Biochemist: The target is the outer membrane lipoprotein Omp10 from Rhizobiaceae, and the binder is a helical minibinder of 69 residues.

Target sequence: MKIKTSILLLATAAALSACQSSPGPRPLPTIASAPTVDGTWSDPNGLISTFSAGKFDTRTTDGSNAILASGTYVTQPNGVVEISLFSNLKKTTSRVNCRLAGTSQLNCTADSGTQFSLARRG

Starting binder: NHEGETPDEKLERSAKKQFEMLLRRLRRMGRRGATKEEMRASFGYLLILFPQFAEEFERIVERLAREAQ

Here is the predicted structure of the unmutated complex.
Amino acid sequence: MKIKTSILLLATAAALSACQSSPGPRPLPTIASAPTVDGTWSDPNGLISTFSAGKFDTRTTDGSNAILASGTYVTQPNGVVEISLFSNLKKTTSRVNCRLAGTSQLNCTADSGTQFSLARRG
Amino acid sequence: NHEGETPDEKLERSAKKQFEMLLRRLRRMGRRGATKEEMRASFGYLLILFPQFAEEFERIVERLAREAQ
């Protein structure tokens, strides 16, 4: 009896997509989905990069919190994360390709050949 | 004095300050016997962001690796 009232309150956001009484296939409950790059990462010097919803940025840690780089990323079917990085200092875009090593390390190579790693912070 | 500084000039100053602060860390890595490859990997992302320091960085790395021999 009381349980239905909680569900009704939630329906405002999800019910709009469920105009049908039985939507098509529900999303698979894939807890073991491939790890994602989404989250907060640091380089070995403590620069913080945030990846979310196909967009990222990297900021200074000297108190100014200035955006050093920003851009977009996609994860290819083979697991490579392709990053289009815009440098605010250079005013140019470059490509960086990364691969997760486990869930907490991201190993990257820029199109210049420079290699680096990031560690997950969140 | 930073009056009249554009946003880009401010970013350049912050980037230089950040690189110079981290040179102390690089020297520590060299004293602890880090290889050139380890030093390059540790600073690789910084060099992508601050390419104007790449030549100075490489000169320092080569010197540190020699001095640790």
């Amino acid at each position: 009896m009381k349980i239905k009232t909680s569900i009704l309150l939630l329906a405002t956001a999800a019910a709009l997509s469920a105009c049908q009484s039985s939507p098509g296939p529900r999303p698979l409950p894939t807890i073991a989905s491939a790890p994602t790059v989404d989250g907060t990462w640091s380089d070995p010097n403590g620069l913080i990069s945030t990846f979310s919803a196909g967009k990222f940025d990297t900021r200074t840690t000297d108190g100014s919190n200035a955006i050093l780089a920003s851009g977009t990323y996609v994860t290819q079917p083979n697991g490579v994360v392709e990053i289009s990085l815009f440098s605010n200092l250079k005013k140019t875009t470059s490509r960086v390709n990364c691969r997760l090593a486990g869930t907490s390390q991201l190993n990257c190579t820029a199109d210049s050949g420079t290699q680096f790693s990031l560690a997950r912070r969140g | 004095n930073h009056e009249g500084e554009t946003p880009d000039e401010k970013l350049e100053r912050s980037a230089k300050k950040q690189f110079e602060m981290l040179l102390r860390r690089l020297r520590r890595m060299g004293r602890r016997g880090a290889t050139k490859e380890e030093m390059r990997a540790s600073f690789g992302y910084l060099l992508i962001l601050f390419p104007q320091f790449a030549e100075e960085f490489e000169r320092i790395v080569e010197r540190l690796a020699r001095e640790a021999q």

What does the site look like?

Structural biologist: It spans several strands and their loops. The binder's first helix runs mainly along the loops, while its second reaches the strands. All structures and binding effects here are computed predictions, not experimental findings.

Biochemist: What happens with the binder replacements L11D/P51W?

Structural biologist: Leu11, in the first helix, rests against target Asn88 and Leu89, and Pro51, in the third, meets target Lys90. The pair is predicted to be very harmful, and no reliable binding arrangement emerges. A charge beside target Leu89 or a bulky ring at binder position 51 could be responsible.

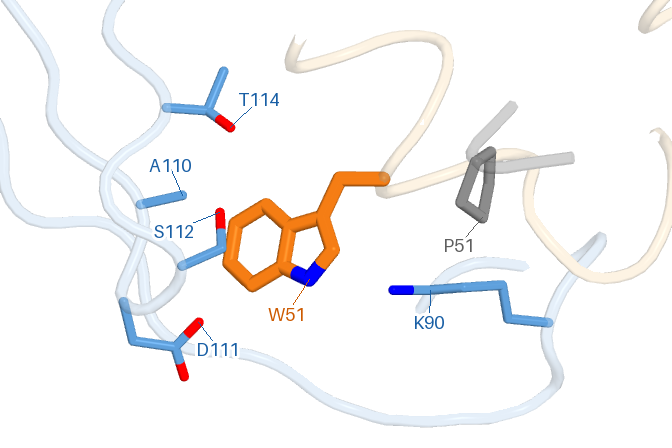
P51W is overlaid on the earlier pose near target Lys90, Ala110 and Thr114, with the old side chain gray, the new one orange and target residues blue. Here and below, any dashes link polar atoms that lie close in one sampled model; a bond that most other predictions lack is treated as absent in the text.

Biochemist: What about R25N on the starting design?

Structural biologist: Arg25, in the first helix, touches target Pro44 and hydrogen-bonds to Asn45. Replacing it is predicted to be harmless. Asparagine only grazes target Asn45, but new contacts elsewhere, including a hydrogen bond from binder Ser14 to target Thr60, may compensate. Ties like this are not carried forward.

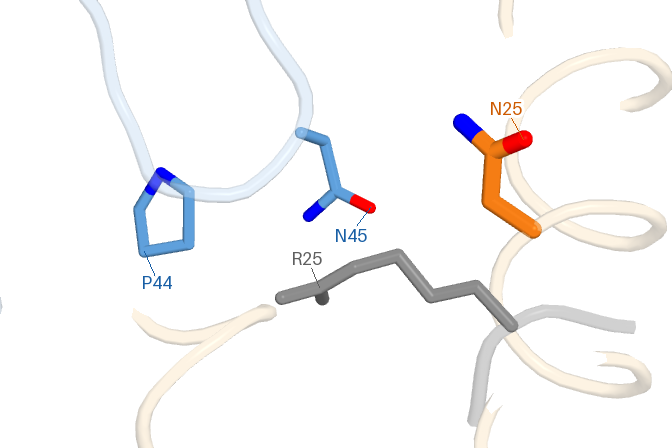
R25N is shown beside target Pro44 and Asn45.

Biochemist: And L11F/L49E?

Structural biologist: Leu11 contacts target Asn88 and Leu89, while Leu49, in the second helix, lies against target Leu68. The modelled interface deteriorates. Phe11 adds target Ala66 and Leu68, but Glu49 trades its packing for a backbone hydrogen bond to target Ser87, and binder Asp8 loses its salt bridge. Charge in a hydrophobic spot is a plausible cause, though neither replacement is isolated.

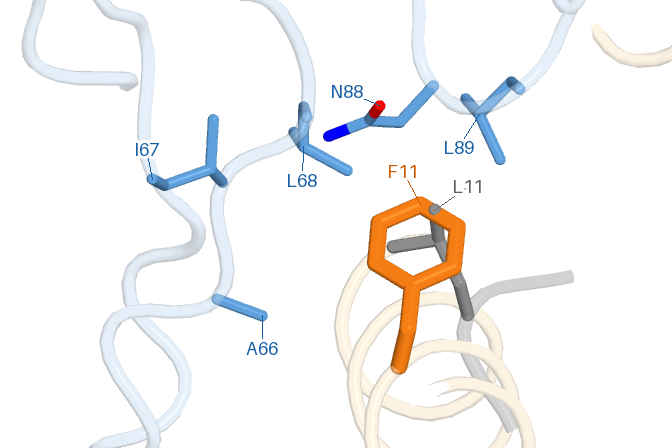
L11F appears with target Ala66, Leu68, Asn88 and Leu89.

Biochemist: How does D8T/L46F fare?

Structural biologist: Asp8, in the first helix, forms that salt bridge with target Lys91, and Leu46, in the second, touches target Asn45 and Leu47. Predicted binding is essentially unchanged. Thr8 has no lasting partner and Phe46 only skims the surface, so neither original side chain seems essential.

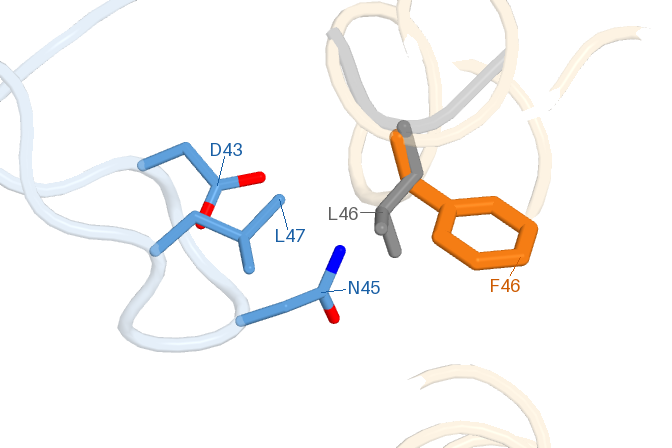
L46F is drawn with target Asp43, Asn45 and Leu47.

Biochemist: What does D8E/P51E do?

Structural biologist: Asp8 pairs with target Lys91, and Pro51 leans on target Lys90. The modelled interface holds level. Glu8 hardly reaches its lysine, while Glu51 keeps the proline's contact. Gains elsewhere, such as binder Leu11 meeting target Leu68, may offset the lost bridge.

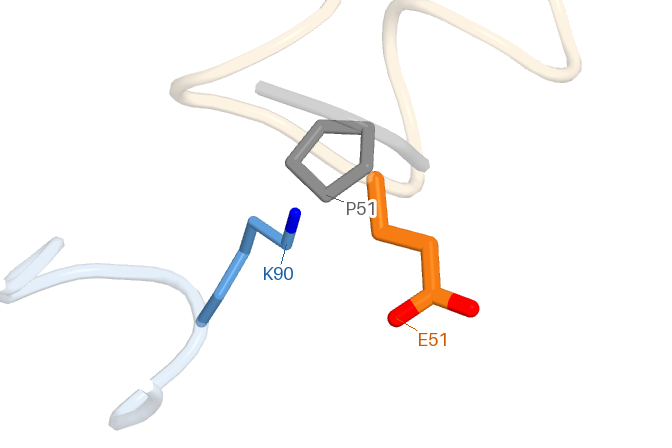
P51E is shown next to target Lys90.

Biochemist: And E12R/L49R?

Structural biologist: Glu12, in the first helix, brushes target Leu89, and Leu49 sits against target Leu68. This design is predicted to diminish binding sharply, with no dependable pose. Charge at position 49 is again a suspect, although Arg12 may contribute.

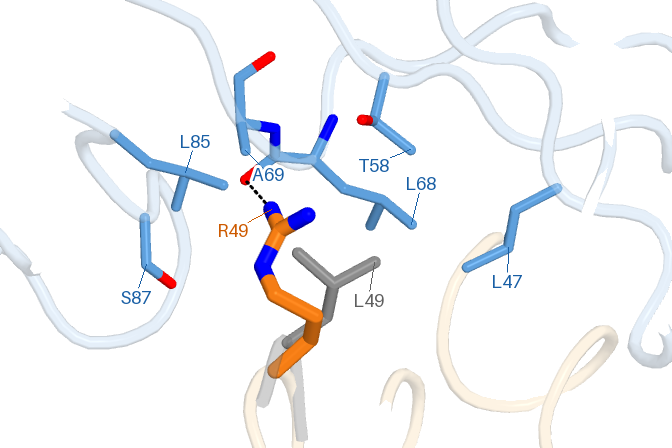
L49R appears among target Leu47, Thr58, Leu68 and Leu85.

Biochemist: What about E12L alone?

Structural biologist: Glu12 has only that glancing contact with target Leu89, and the replacement is predicted to be harmless. Leucine makes just as little contact, probably leaving its hydrophobic surface largely unused.

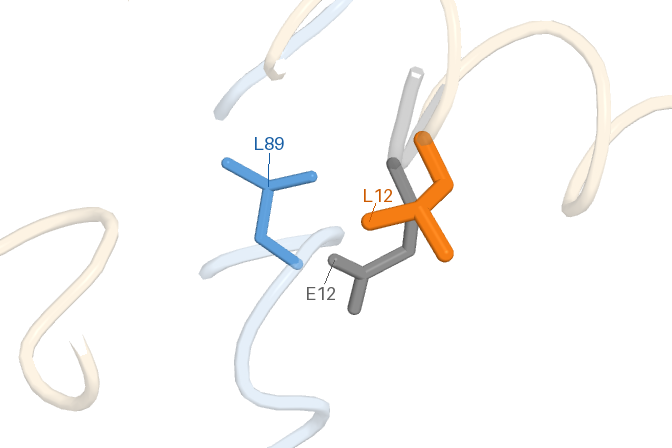
E12L is drawn near target Leu89.

Biochemist: How about A41R/L49K?

Structural biologist: Ala41, in the second helix, grazes target Gln115 and Phe116, while Leu49 contacts target Leu68. The modelled interface deteriorates severely, leaving no trustworthy pose, and the start remains the best design so far. Glutamate, arginine and lysine at position 49 all accompany losses, suggesting that its leucine-rich surroundings disfavor either charge, though each comes with another replacement.

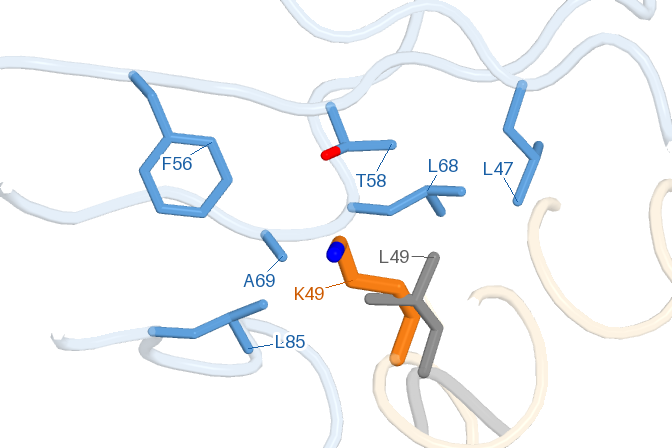
L49K is shown with target Leu47, Phe56, Leu68 and Leu85.

Biochemist: What happens with K17R/I48F?

Structural biologist: Lys17, in the first helix, scarcely reaches target Asp62. Ile48, in the second, rests on target Ala110, Thr114 and Phe116. The pair is predicted to boost binding and becomes the best design so far. Arg17 forms a salt bridge with target Asp62. Phe48 leaves target Phe116 but adds Leu85, Ser94 and Val96, plus a backbone hydrogen bond to Lys90. Both charge pairing and broader coverage of the strands could help.

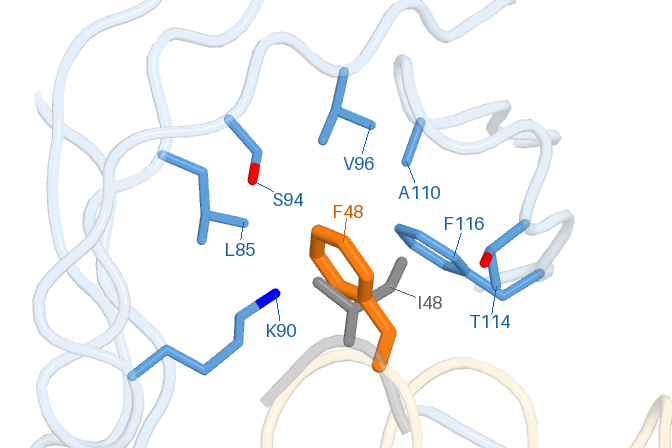
I48F appears with target Leu85, Ser94, Val96, Ala110 and Thr114.

Biochemist: Building on that, what does D8W/R25S do?

Structural biologist: Asp8 bridges to target Lys91, and Arg25 hydrogen-bonds to target Asn45 and the backbone of Pro44. Together the replacements are predicted to be harmful. Trp8 lies against target Leu89 and Lys91, Ser25 has no stable contact, and binder Ala15 loses target Leu89. Each position tolerates other replacements, so the cost may come from these particular side chains or from losing polar contacts at both ends of the helix.

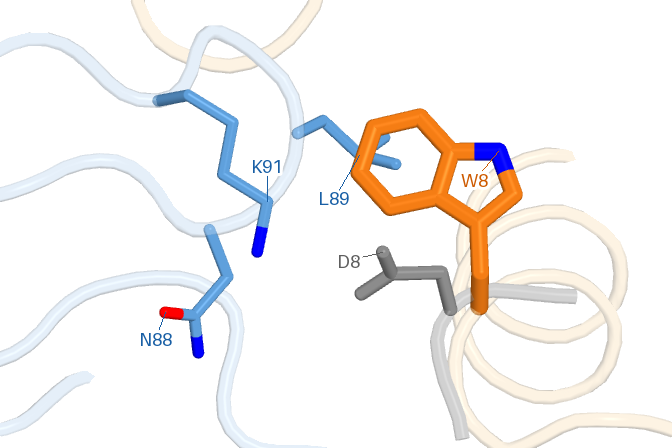
D8W is drawn beside target Asn88, Leu89 and Lys91.

Biochemist: And Y45M/L46K?

Structural biologist: Tyr45, in the second helix, contacts target Asp43, Phe116 and Leu118 and hydrogen-bonds to Thr58, while Leu46 touches target Leu47. The predicted effect is neutral. The binder shifts, however, with Met45 meeting target Asn45 and Lys46 making little contact. Binder Leu47 now reaches target Phe116, and binder Phe48 reaches target Leu47, so repacking may cover the losses.

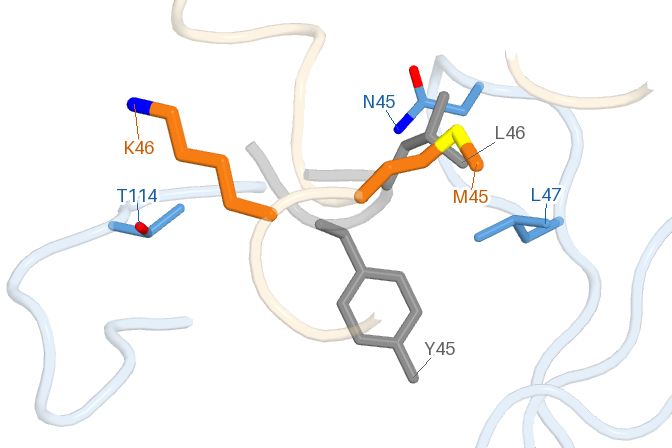
Y45M/L46K is shown near target Asn45, Leu47 and Thr114, with the old binder overlaid on the new pose.

Biochemist: What about F50M?

Structural biologist: Phe50, in the loop after the second helix, touches target Leu89 at this stage. The modelled interface improves, and the replacement is kept. Met50 contacts both Leu68 and Leu89 of the target, probably because a flexible hydrophobic chain fits between them more easily than a rigid ring.

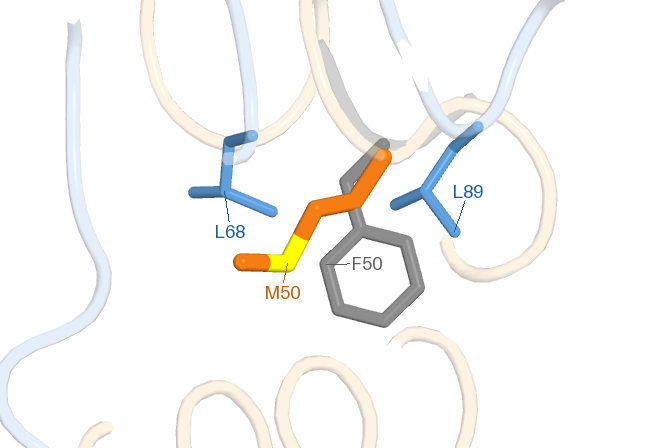
F50M appears with target Leu68 and Leu89.

Biochemist: How does L22S/G44A fare?

Structural biologist: Leu22, in the first helix, contacts target Asn45, and Gly44, in the second, only skirts target Thr114, Gln115 and Phe116. The pair is predicted to be helpful and is carried forward. Ser22 retains target Asn45, Ala44 settles against target Phe116, and binder Ser42 gains target Pro44. Alanine's methyl group may fill a gap and steady the helix, but its share cannot be separated from the serine's.

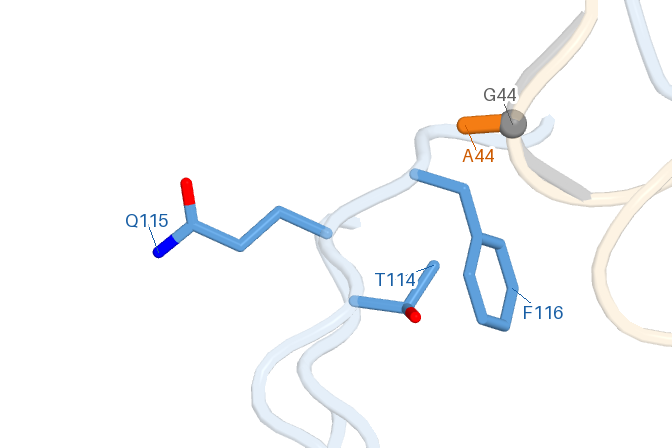
G44A is drawn with target Thr114, Gln115 and Phe116.

Biochemist: What does R17H/L49H do?

Structural biologist: Arg17 bridges to target Asp62, and Leu49 now touches target Thr58 and Leu68. Predicted binding stays about the same. His17 hydrogen-bonds to the aspartate, while His49 keeps both neighbors and adds a hydrogen bond to the threonine. Histidine is usually mostly uncharged, which fits the idea that position 49 accepts some polarity but resists charge.

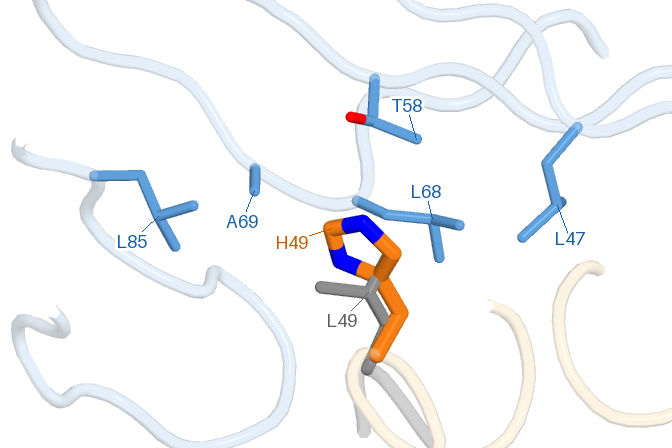
L49H is shown among target Leu47, Thr58, Leu68 and Leu85.

Biochemist: And E12D/A44Y?

Structural biologist: In the best design so far, Glu12 rests on target Leu89 and Ala44 on target Phe116. The modelled interface neither improves nor deteriorates appreciably. Asp12 makes only faint contact, and Tyr44 meets target Gln115 instead, so the larger ring seems merely to exchange one partner for another.

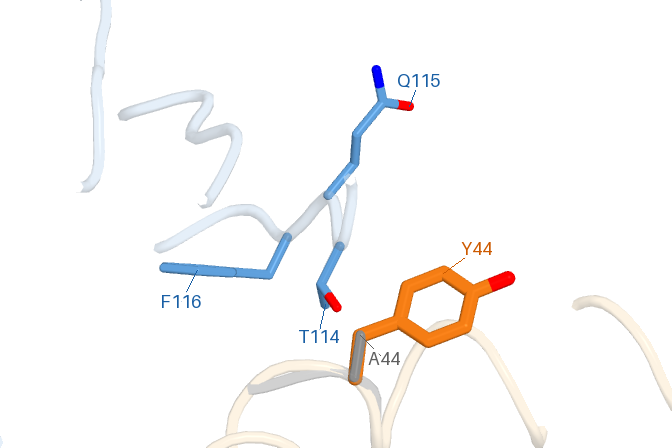
A44Y appears beside target Thr114, Gln115 and Phe116.

Biochemist: What about R25K?

Structural biologist: Arg25 lies against target Pro44 and hydrogen-bonds to its backbone. Lysine is predicted to be harmless. It keeps the packing without the hydrogen bond, suggesting that this bond contributes little.

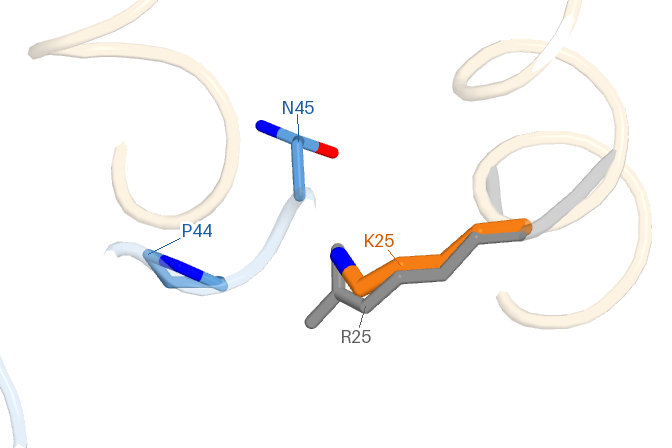
R25K is drawn near target Pro44 and Asn45.

Biochemist: And M21I?

Structural biologist: Met21, in the first helix, touches target Asp62. Expected binding holds steady. Isoleucine makes the same contact, so the exact shape here appears to matter little, although binder Leu11 loses touch with target Leu68.

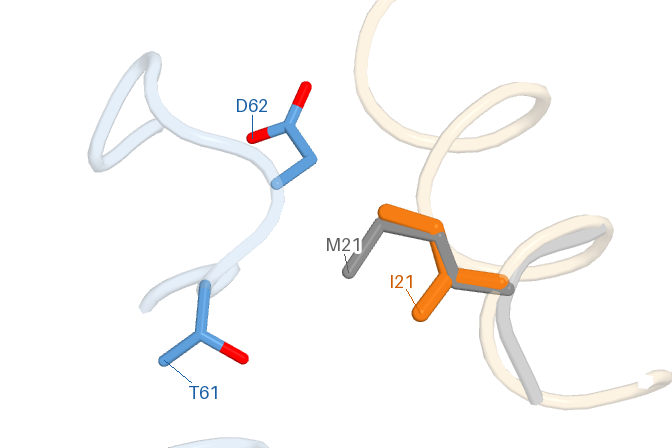
M21I is shown with target Thr61 and Asp62.

Biochemist: Which design is best overall?

Structural biologist: The one carrying K17R/L22S/G44A/I48F/M50 as its changed positions, the methionine coming from F50M. It is predicted to bind far better than the start, and its interface is modelled with confidence.

Its sequence is: NHEGETPDEKLERSAKRQFEMSLRRLRRMGRRGATKEEMRASFAYLLFLMPQFAEEFERIVERLAREAQ

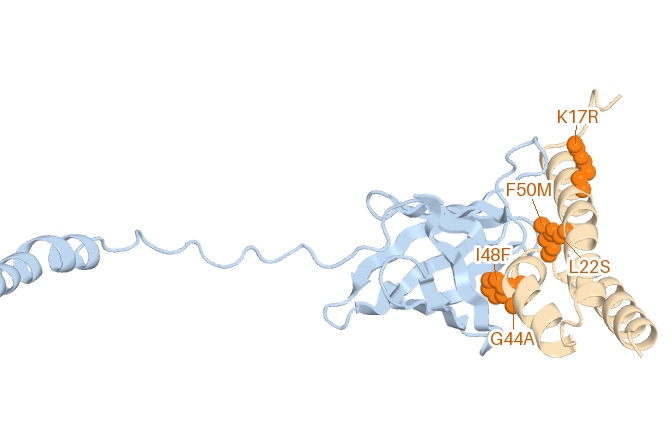
The whole final complex shows the target in pale blue, the binder in pale orange and side chains that differ from the start as orange spheres.

Biochemist: So what does this target want from a binder?

Structural biologist: The predictions favor hydrophobic coverage by the second helix and the following loop. That means phenylalanine at binder position 48 over target Leu85, Val96 and Ala110, an uncharged residue at 49, and methionine at 50 against target Leu68 and Leu89, which binder Leu11 also contacts. Alanine suffices at 44, beside target Phe116. Binder Tyr45 contacts the strands broadly, though a shifted pose manages without it.

Along the first helix, they favor polar partners for the target loop around Asp62: binder Ser14, Gln18, and a salt-bridging or hydrogen-bonding residue at 17. Serine suffices at 22, and positions 12 and 21 look permissive. Of the retained replacements, only F50M is supported in isolation.

They argue against charge at binder position 49 and against the combinations L11D/P51W and D8W/R25S, with the caution that all these warnings come from paired replacements.